# Substitutions in a minibinder against a nucleotidyltransferase

The target is a nucleotidyltransferase family protein from Lactobacillales.

Target sequence: MKIAEQDILNQFTADKDLMTILTMIRSLQLKDSWLAAGSVRNFIWNYLSNQLGFDKETDVDVIFFDPAISYEETLKIETKLKENYPNYNWELKNQVYMHIHNPNTEPYRDSRDAMSKYPERCTAIGLRLLDNDQLELFAPLMV

Starting binder sequence: NKLSKEEKEEEEKQLKERYYLFFKFMIYLTKKEYDEETKEKYFFMLKDMNKEYGFDLSDEELREVVKEAFQ

Predicted starting complex, target first:
């Protein structure tokens, strides 16, 4: 099967769940925020298998980077997100605090830096919907 | 529960093809030029996918997929 360049982004935009999730993430107005980790990889994997691109039973991993938002405030935002949109298994992580879980890791500079240092390479893919409705993909294994 | 030899071989063939297409798709999305460092990164990406999805393709089979995709 040949995949035309223009069809790839069309496949992302054609998936109702993916676009709903990206729109919800954008509406939170969190700084430097992305759909990340296994969520993007799993979509691509499922699409190539002629399955539904998005699997609602997997986690929806949302990241952001904001030193002004505490760990506890992040948990409150996550709880509201789960209450308001219970169809998705949201996980919300402020990357300012995530280096604590990885020994010998310096604090991250931004979400791109954090994604570049994820211990599982297949989870190092980020996707976001920009204000101009364009999609931005970040895959640090390739940079 | 019990797969015939032919069914196992077909599943492995389908899995290798799926990895190959996934890999070509990732190269396209990132527009990364092909080199030996990138081949190694992709090999480890496939190893992680094997582990996460519960597949059992060997390292040799995964390296073959990467080699074919980068030719």
């Amino acid at each position: 099967m040949k995949i035309a360049e223009q069809d790839i982004l069309n496949q992302f935009t054609a998936d109702k769940d993916l676009m709903t999730i990206l729109t919800m993430i954008r509406s939170l107005q969190l700084k430097d925020s992305w759909l990340a980790a296994g969520s993007v990889r799993n979509f691509i994997w499922n699409y190539l298998s002629n399955q539904l691109g998005f699997d609602k039973e997997t986690d929806v991993d949302v990241i952001f980077f904001d030193p002004a938002i505490s760990y506890e405030e992040t948990l409150k935002i996550e709880t509201k997100l789960k209450e308001n949109y219970p169809n998705y298994n949201w996980e919300l992580k402020n990357q300012v605090y995530m280096h604590i879980h990885n020994p010998n890791t310096e604090p991250y500079r931004d979400s791109r830096d954090a994604m570049s240092k994820y211990p599982e390479r297949c989870t190092a893919i980020g996707l976001r919907l920009l204000d101009n409705d364009q999609l931005e993909l970040f895959a640090p294994l390739m940079v | 529960n019990k797969l015939s030899k032919e069914e196992k071989e077909e599943e492995e063939k389908q899995l290798k093809e799926r990895y190959y297409l996934f890999f070509k798709f990732m190269i396209y999305l990132t527009k990364k030029e092909y080199d030996e460092e990138t081949k190694e990164k992709y090999f480890f990406m496939l190893k992680d996918m094997n582990k996460e999805y519960g597949f059992d393709l060997s390292d040799e089979e995964l390296r073959e997929v990467v080699k074919e995709a980068f030719q």

All structures and binding outcomes here are computed, and none is measured.

## The binder's two helices

Is the binder substitution pair L29M/Y53I expected to enhance or reduce affinity?

It is expected to reduce it. L29M makes a side chain in helix 1 more flexible, and Y53I removes an aromatic ring and hydroxyl from helix 2. Neither design can be placed reliably on the target, so contacts offer no explanation. The starting design remains the template, the best design so far, on which each step builds.

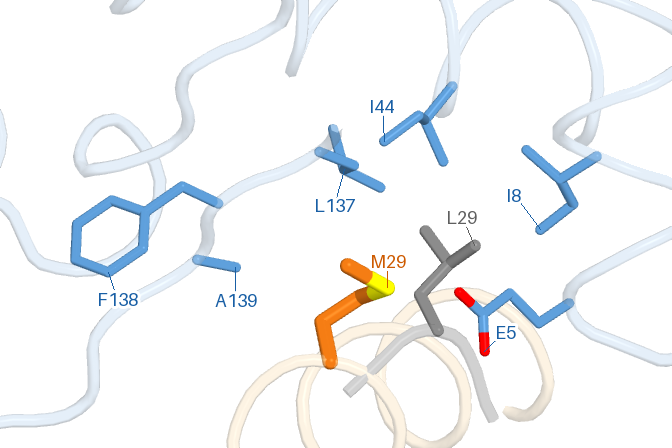
L29M is shown near target E5, I8, I44 and L137, with the old side chain gray, the new one orange and target residues blue. In every panel, a dashed line is a polar contact in that particular model; only those that persist from model to model count as bonds in the text.

Is predicted binding lower or higher after F25T/D48V?

Lower. Helix 1 loses a large ring and helix 2 a negative charge, both to β-branched residues, which tend to suit helices poorly. The pose is still uncertain, so the cause is unknown, and the pair is dropped.

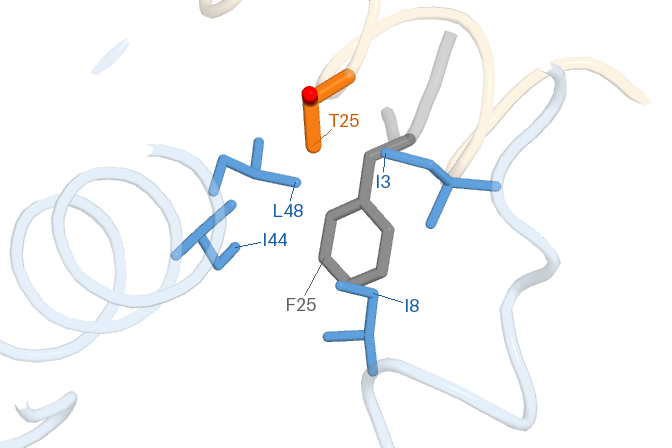
F25T is shown with target I3, I8, I44 and L48.

In modelled binding, is Y28M/K41R an improvement or a regression over the template?

A regression. Methionine replaces a ring in helix 1, while arginine preserves a positive charge in helix 2. Again there is no dependable pose to interpret, and the template stays.

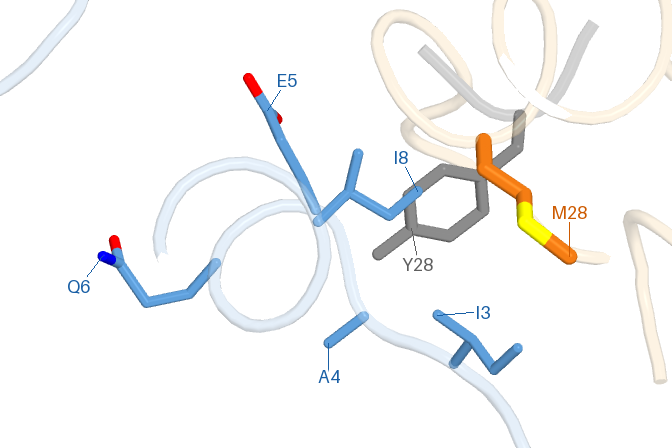
Y28M is shown with target I3, A4, E5 and I8.

Following Y19Q/K41F, how does the binder compare with the template in predicted binding?

It is predicted to bind better, and a well-defined pose appears. Binder Q19, in helix 1, rests against target W45. Binder F41, in helix 2, meets target R121, L141 and V143. Removing a positive charge near an arginine and offering a ring to nonpolar neighbors plausibly helps, though neither substitution is tested alone. Both enter the template.

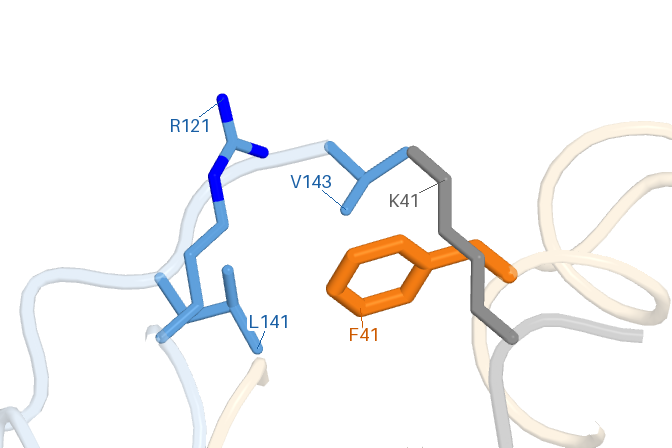
K41F is shown with target R121, L141 and V143, the old binder laid onto the new pose.

## Around target R41 and W45

Is E52Q expected to be affinity-enhancing or affinity-reducing?

It is expected to be reducing. Binder E52, in helix 2, forms a salt bridge with target R41 while lying near the like-charged target E120. Glutamine keeps the shape but removes the charge, and the pose becomes uncertain. The attraction apparently outweighs the repulsion, and E52 stays.

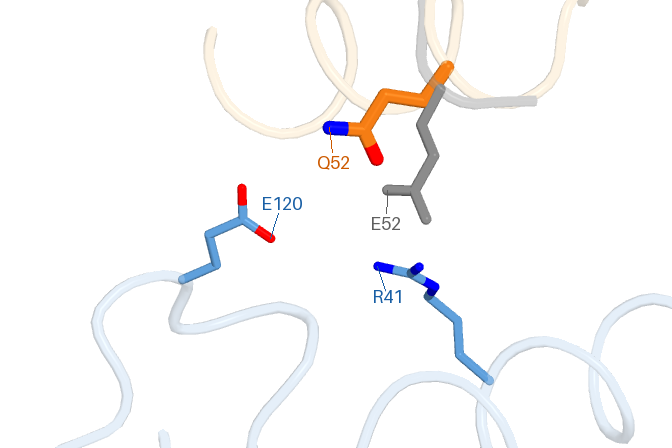
E52Q is shown with target R41 and E120, the variant laid onto the earlier design's pose.

Does M26F make computed binding lower or higher?

Lower. Binder M26, in helix 1, fits against target R41 and I125, whereas the variant has no reliable placement. A rigid ring may be unable to fill a space that flexible methionine adapts to. The template keeps M26.

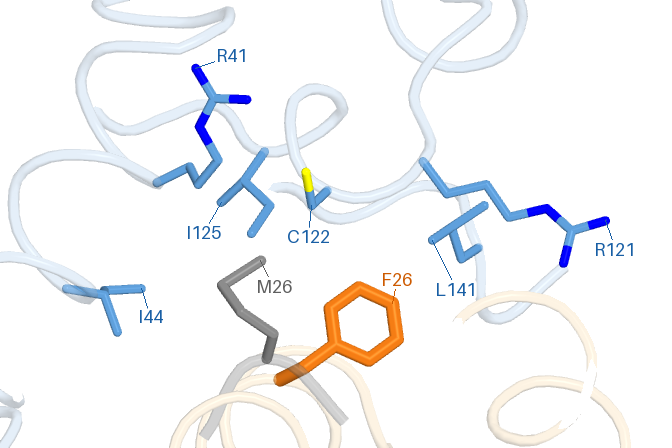
M26F is shown with target R41, I44, C122 and I125.

Is Y53Q/F55M a predicted improvement or regression in binding?

A large regression. Binder Y53 hydrogen-bonds to target R41 and N42, and both it and F55, in the loop after helix 2, lie against target W45. With both rings gone, the model no longer settles on a pose. Lost aromatic contact with the tryptophan is a likely cause, but the two effects cannot be separated. Neither substitution is kept.

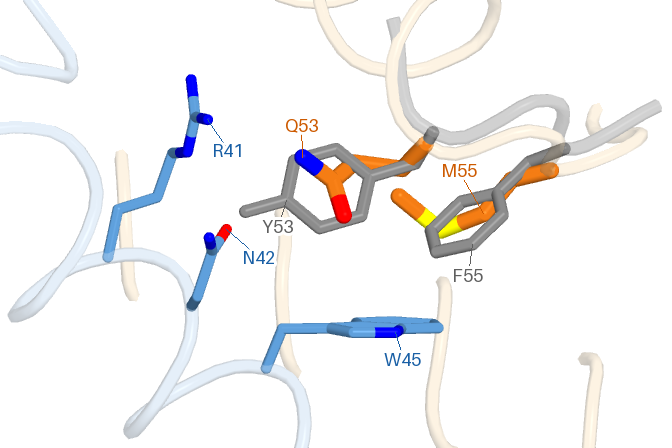
Y53Q/F55M is shown with target R41, N42 and W45.

## The target's chain ends and R41

With Y28Q, how does the binder's modelled binding compare with the template's?

It is better. Binder Y28, in helix 1, touches target I3, A4, E5 and I8 and hydrogen-bonds to the E5 backbone. Q28 makes no lasting target contact, but binder L21 now reaches target I3, and binder F25 and L29 reach target E5. The bulky tyrosine may have kept its neighbors from seating well, so a residue with many contacts is not necessarily an asset. Q28 joins the template.

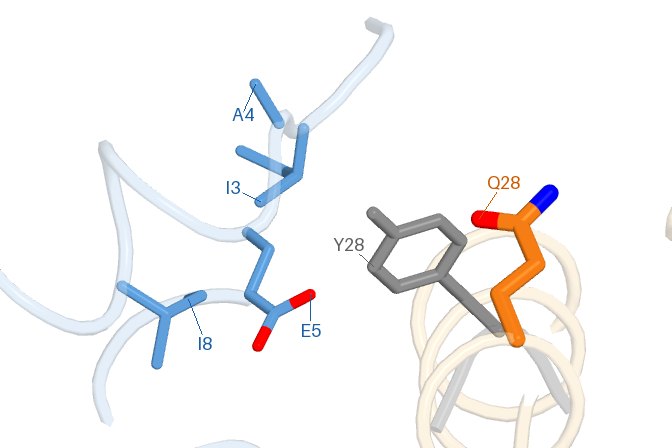
Y28Q is shown with target I3, A4, E5 and I8.

On this template, is E52Q expected to enhance or reduce affinity?

It is expected to reduce it greatly. Binder E52 still pairs with target R41, and the neutral amide again leaves the pose undefined. The same direction on two templates suggests that the charge itself matters, and the glutamate is retained.

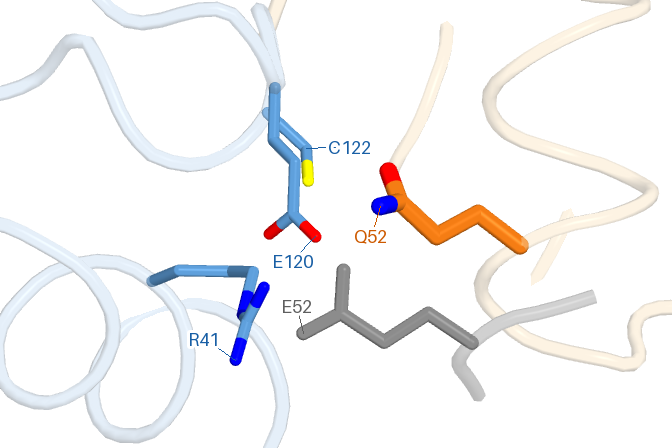
E52Q is shown with target R41, E120 and C122.

Is predicted binding to the target lower or higher after T30D?

Lower. Binder T30, in the loop between the helices, touches target L141. D30 touches target P140 as well and hydrogen-bonds to the backbone of L141 and M142. The pose shifts, bringing binder F22, M26 and K32 against target R41, L141 and M142, respectively. Meanwhile binder L21 leaves target M1 and I3, and binder F25 leaves target E5. The gains may not repay those losses and the cost of partly burying a carboxylate. T30 stays.

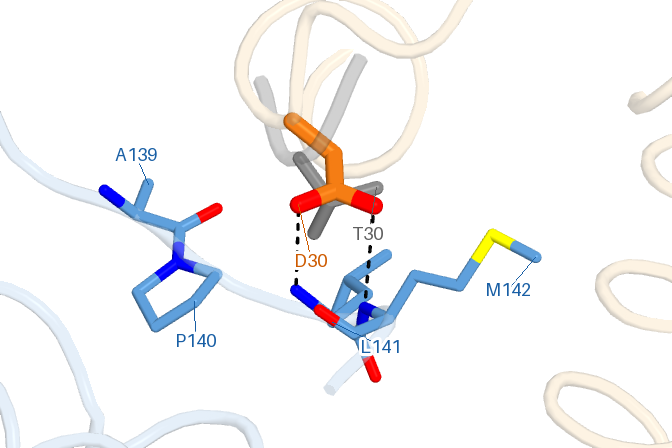
T30D is shown with target A139, P140, L141 and M142.

In computed binding, is the L21G variant an improvement or a regression?

A regression. Binder L21, in helix 1, lies against target M1, K2, I3 and L48, while glycine only grazes M1 and I3. Losing the side chain probably costs contact surface, and glycine may also loosen the helix. The template is unchanged.

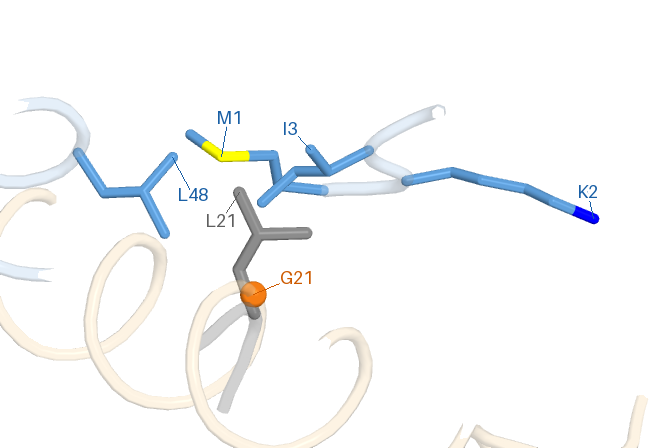
L21G is shown with target M1, K2, I3 and L48.

Following L21R/Y53E, how is the binder predicted to compare with the template?

It is predicted to bind better, in a shifted pose. Binder R21 trades leucine's nonpolar contacts for a hydrogen bond to the backbone of target L48. Binder Y53 had a hydrogen bond to target N42 and contact with W45; E53 instead forms a salt bridge with target R41 and touches C122.

Binder F22 gains target R41 and C122, binder F25 moves from target I3 and E5 to A4, and binder F41 leaves target R121. The new charge pair may help, but the credit cannot be divided between the substitutions. Both are carried forward, showing that neither leucine at 21 nor a ring at 53 is indispensable.

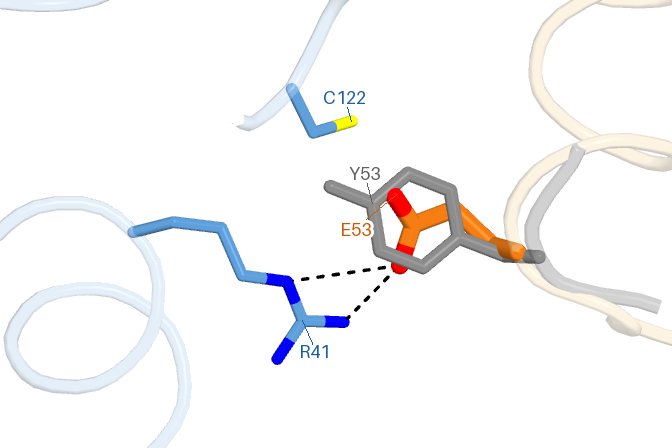
Y53E is shown with target R41 and C122, the old binder laid onto the new pose.

## Target W45 and the arginines

Is L15W expected to be affinity-enhancing or affinity-reducing?

Neither, as predicted binding is about the same. Leucine and tryptophan at this helix 1 position both touch target W45, while binder Q19 loses its contact with that residue. The larger ring may simply replace contact that a neighbor supplied. The template keeps L15.

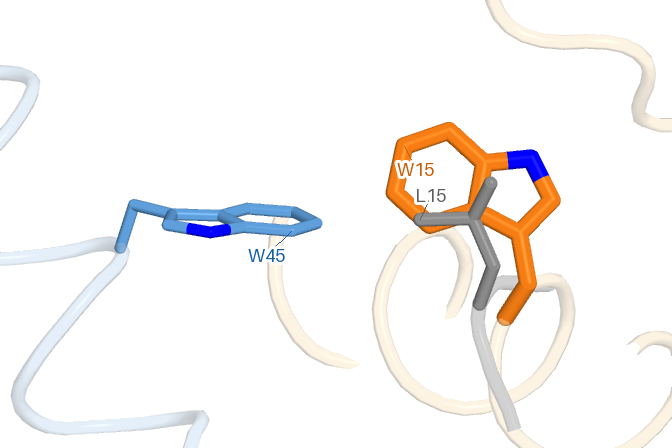
L15W is shown with target W45.

After D48A, is modelled binding lower or higher?

Far lower. Binder D48, in helix 2, lies against target R121 and forms a salt bridge with it. Alanine has neither the charge nor the reach, and the binder can no longer be placed with confidence. This pairing appears to be an anchor, and D48 stays.

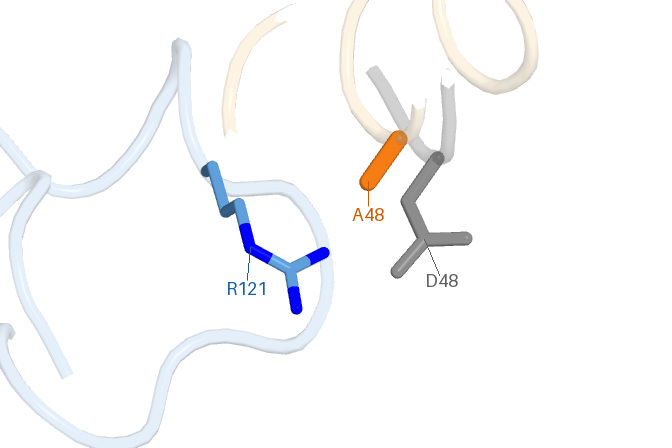
D48A is shown with target R121.

For predicted binding, is F55E an improvement or a regression over the template?

A large regression. Binder F55 rests on target W45, and with glutamate there the pose is unresolved. A carboxylate is probably a poor partner for the tryptophan's nonpolar surface, even with target R41 in the vicinity. Both variants lacking this ring fare much worse in the predictions, and F55 is kept.

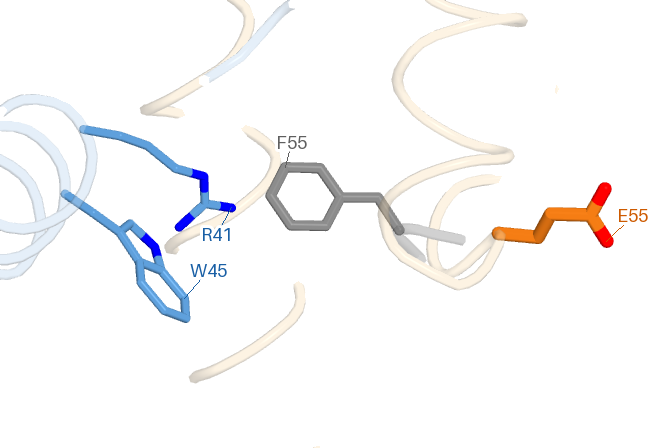
F55E is shown with target R41 and W45.

How does K31R/E53D compare with the template in computed binding?

It is worse. Binder K31, in the loop between the helices, has a backbone hydrogen bond to target K2, which R31 only brushes. Binder D53 still touches target C122 but loses the salt bridge to R41, and binder D48 loses its close packing with target R121. Aspartate may be too short to reach R41, although the loop substitution could also contribute. Neither is adopted.

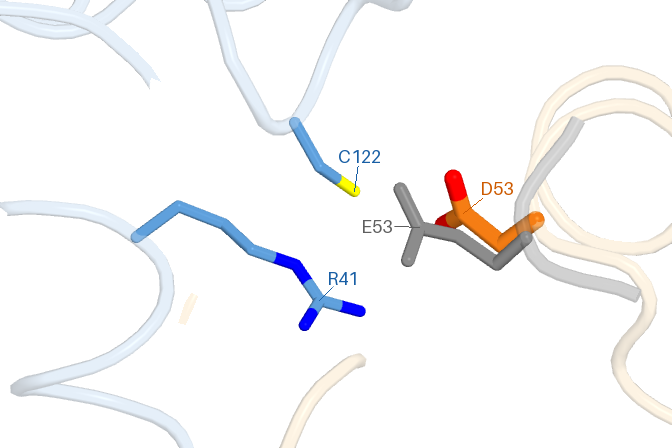
E53D is shown with target R41 and C122.

Is M45E expected to enhance or reduce affinity?

It is expected to enhance it. Binder M45, in helix 2, touches target R121 and L141. Glutamate keeps both contacts and adds a salt bridge to R121, which probably explains some of the gain. Elsewhere, binder L29 reaches target M142, and binder K31 gains a salt bridge with target E5 and a backbone hydrogen bond with M142. Binder M26, L29 and T30 lose their contacts with target I44, K2 and A139, respectively. E45 enters the template.

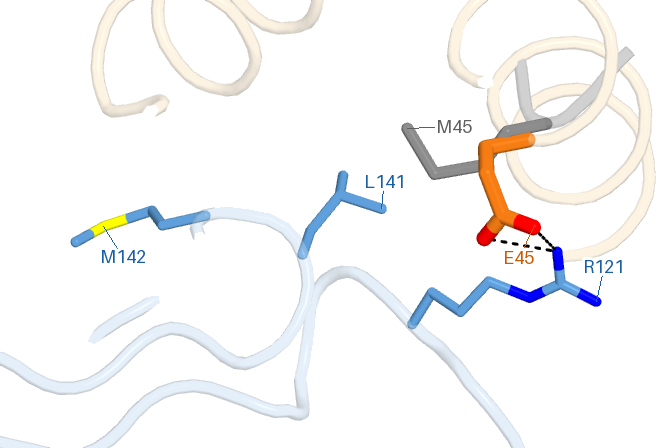
M45E is shown with target R121, L141 and M142.

## What this target wants

The best design overall carries Y19Q/L21R/Y28Q/K41F/M45E/Y53E. It is predicted to bind far better than the starting design, with a confidently modelled interface.

Final binder sequence: NKLSKEEKEEEEKQLKERQYRFFKFMIQLTKKEYDEETKEFYFFELKDMNKEEGFDLSDEELREVVKEAFQ

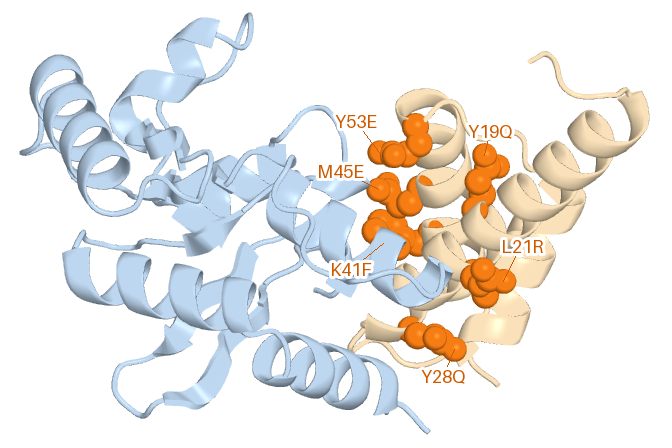
The whole final complex is shown with the target pale blue, the binder pale orange and the side chains that differ from the start as orange spheres.

The predictions favor acidic side chains on helix 2, facing the target's arginines. In the final model, binder E45, D48 and E52 pair with target R121, with E52 having switched from R41. Binder E53 pairs with target R41, despite the nearby target E120.

They also favor nonpolar contact around those charges. Target W45 is covered by binder F55, L15, R18, Q19 and F22, with the ring at 55 appearing especially important. Binder F22, F25 and L29 span a surface that includes target A4, I8, I44, L48 and L137, while binder F41, Y42 and M49 gather around target L141. At the edges, binder R21, K31, K32 and Y42 hydrogen-bond to the target backbone, though their separate contributions are untested.

The predictions argue against neutralizing binder D48 or E52, replacing F55 with an acid, or placing glycine at 21, phenylalanine at 26 or aspartate at 30. Glutamine is favored over tyrosine at 28, and tryptophan adds nothing at 15. Acidic residues appear useful where they reach an arginine and leave the surrounding nonpolar contacts intact.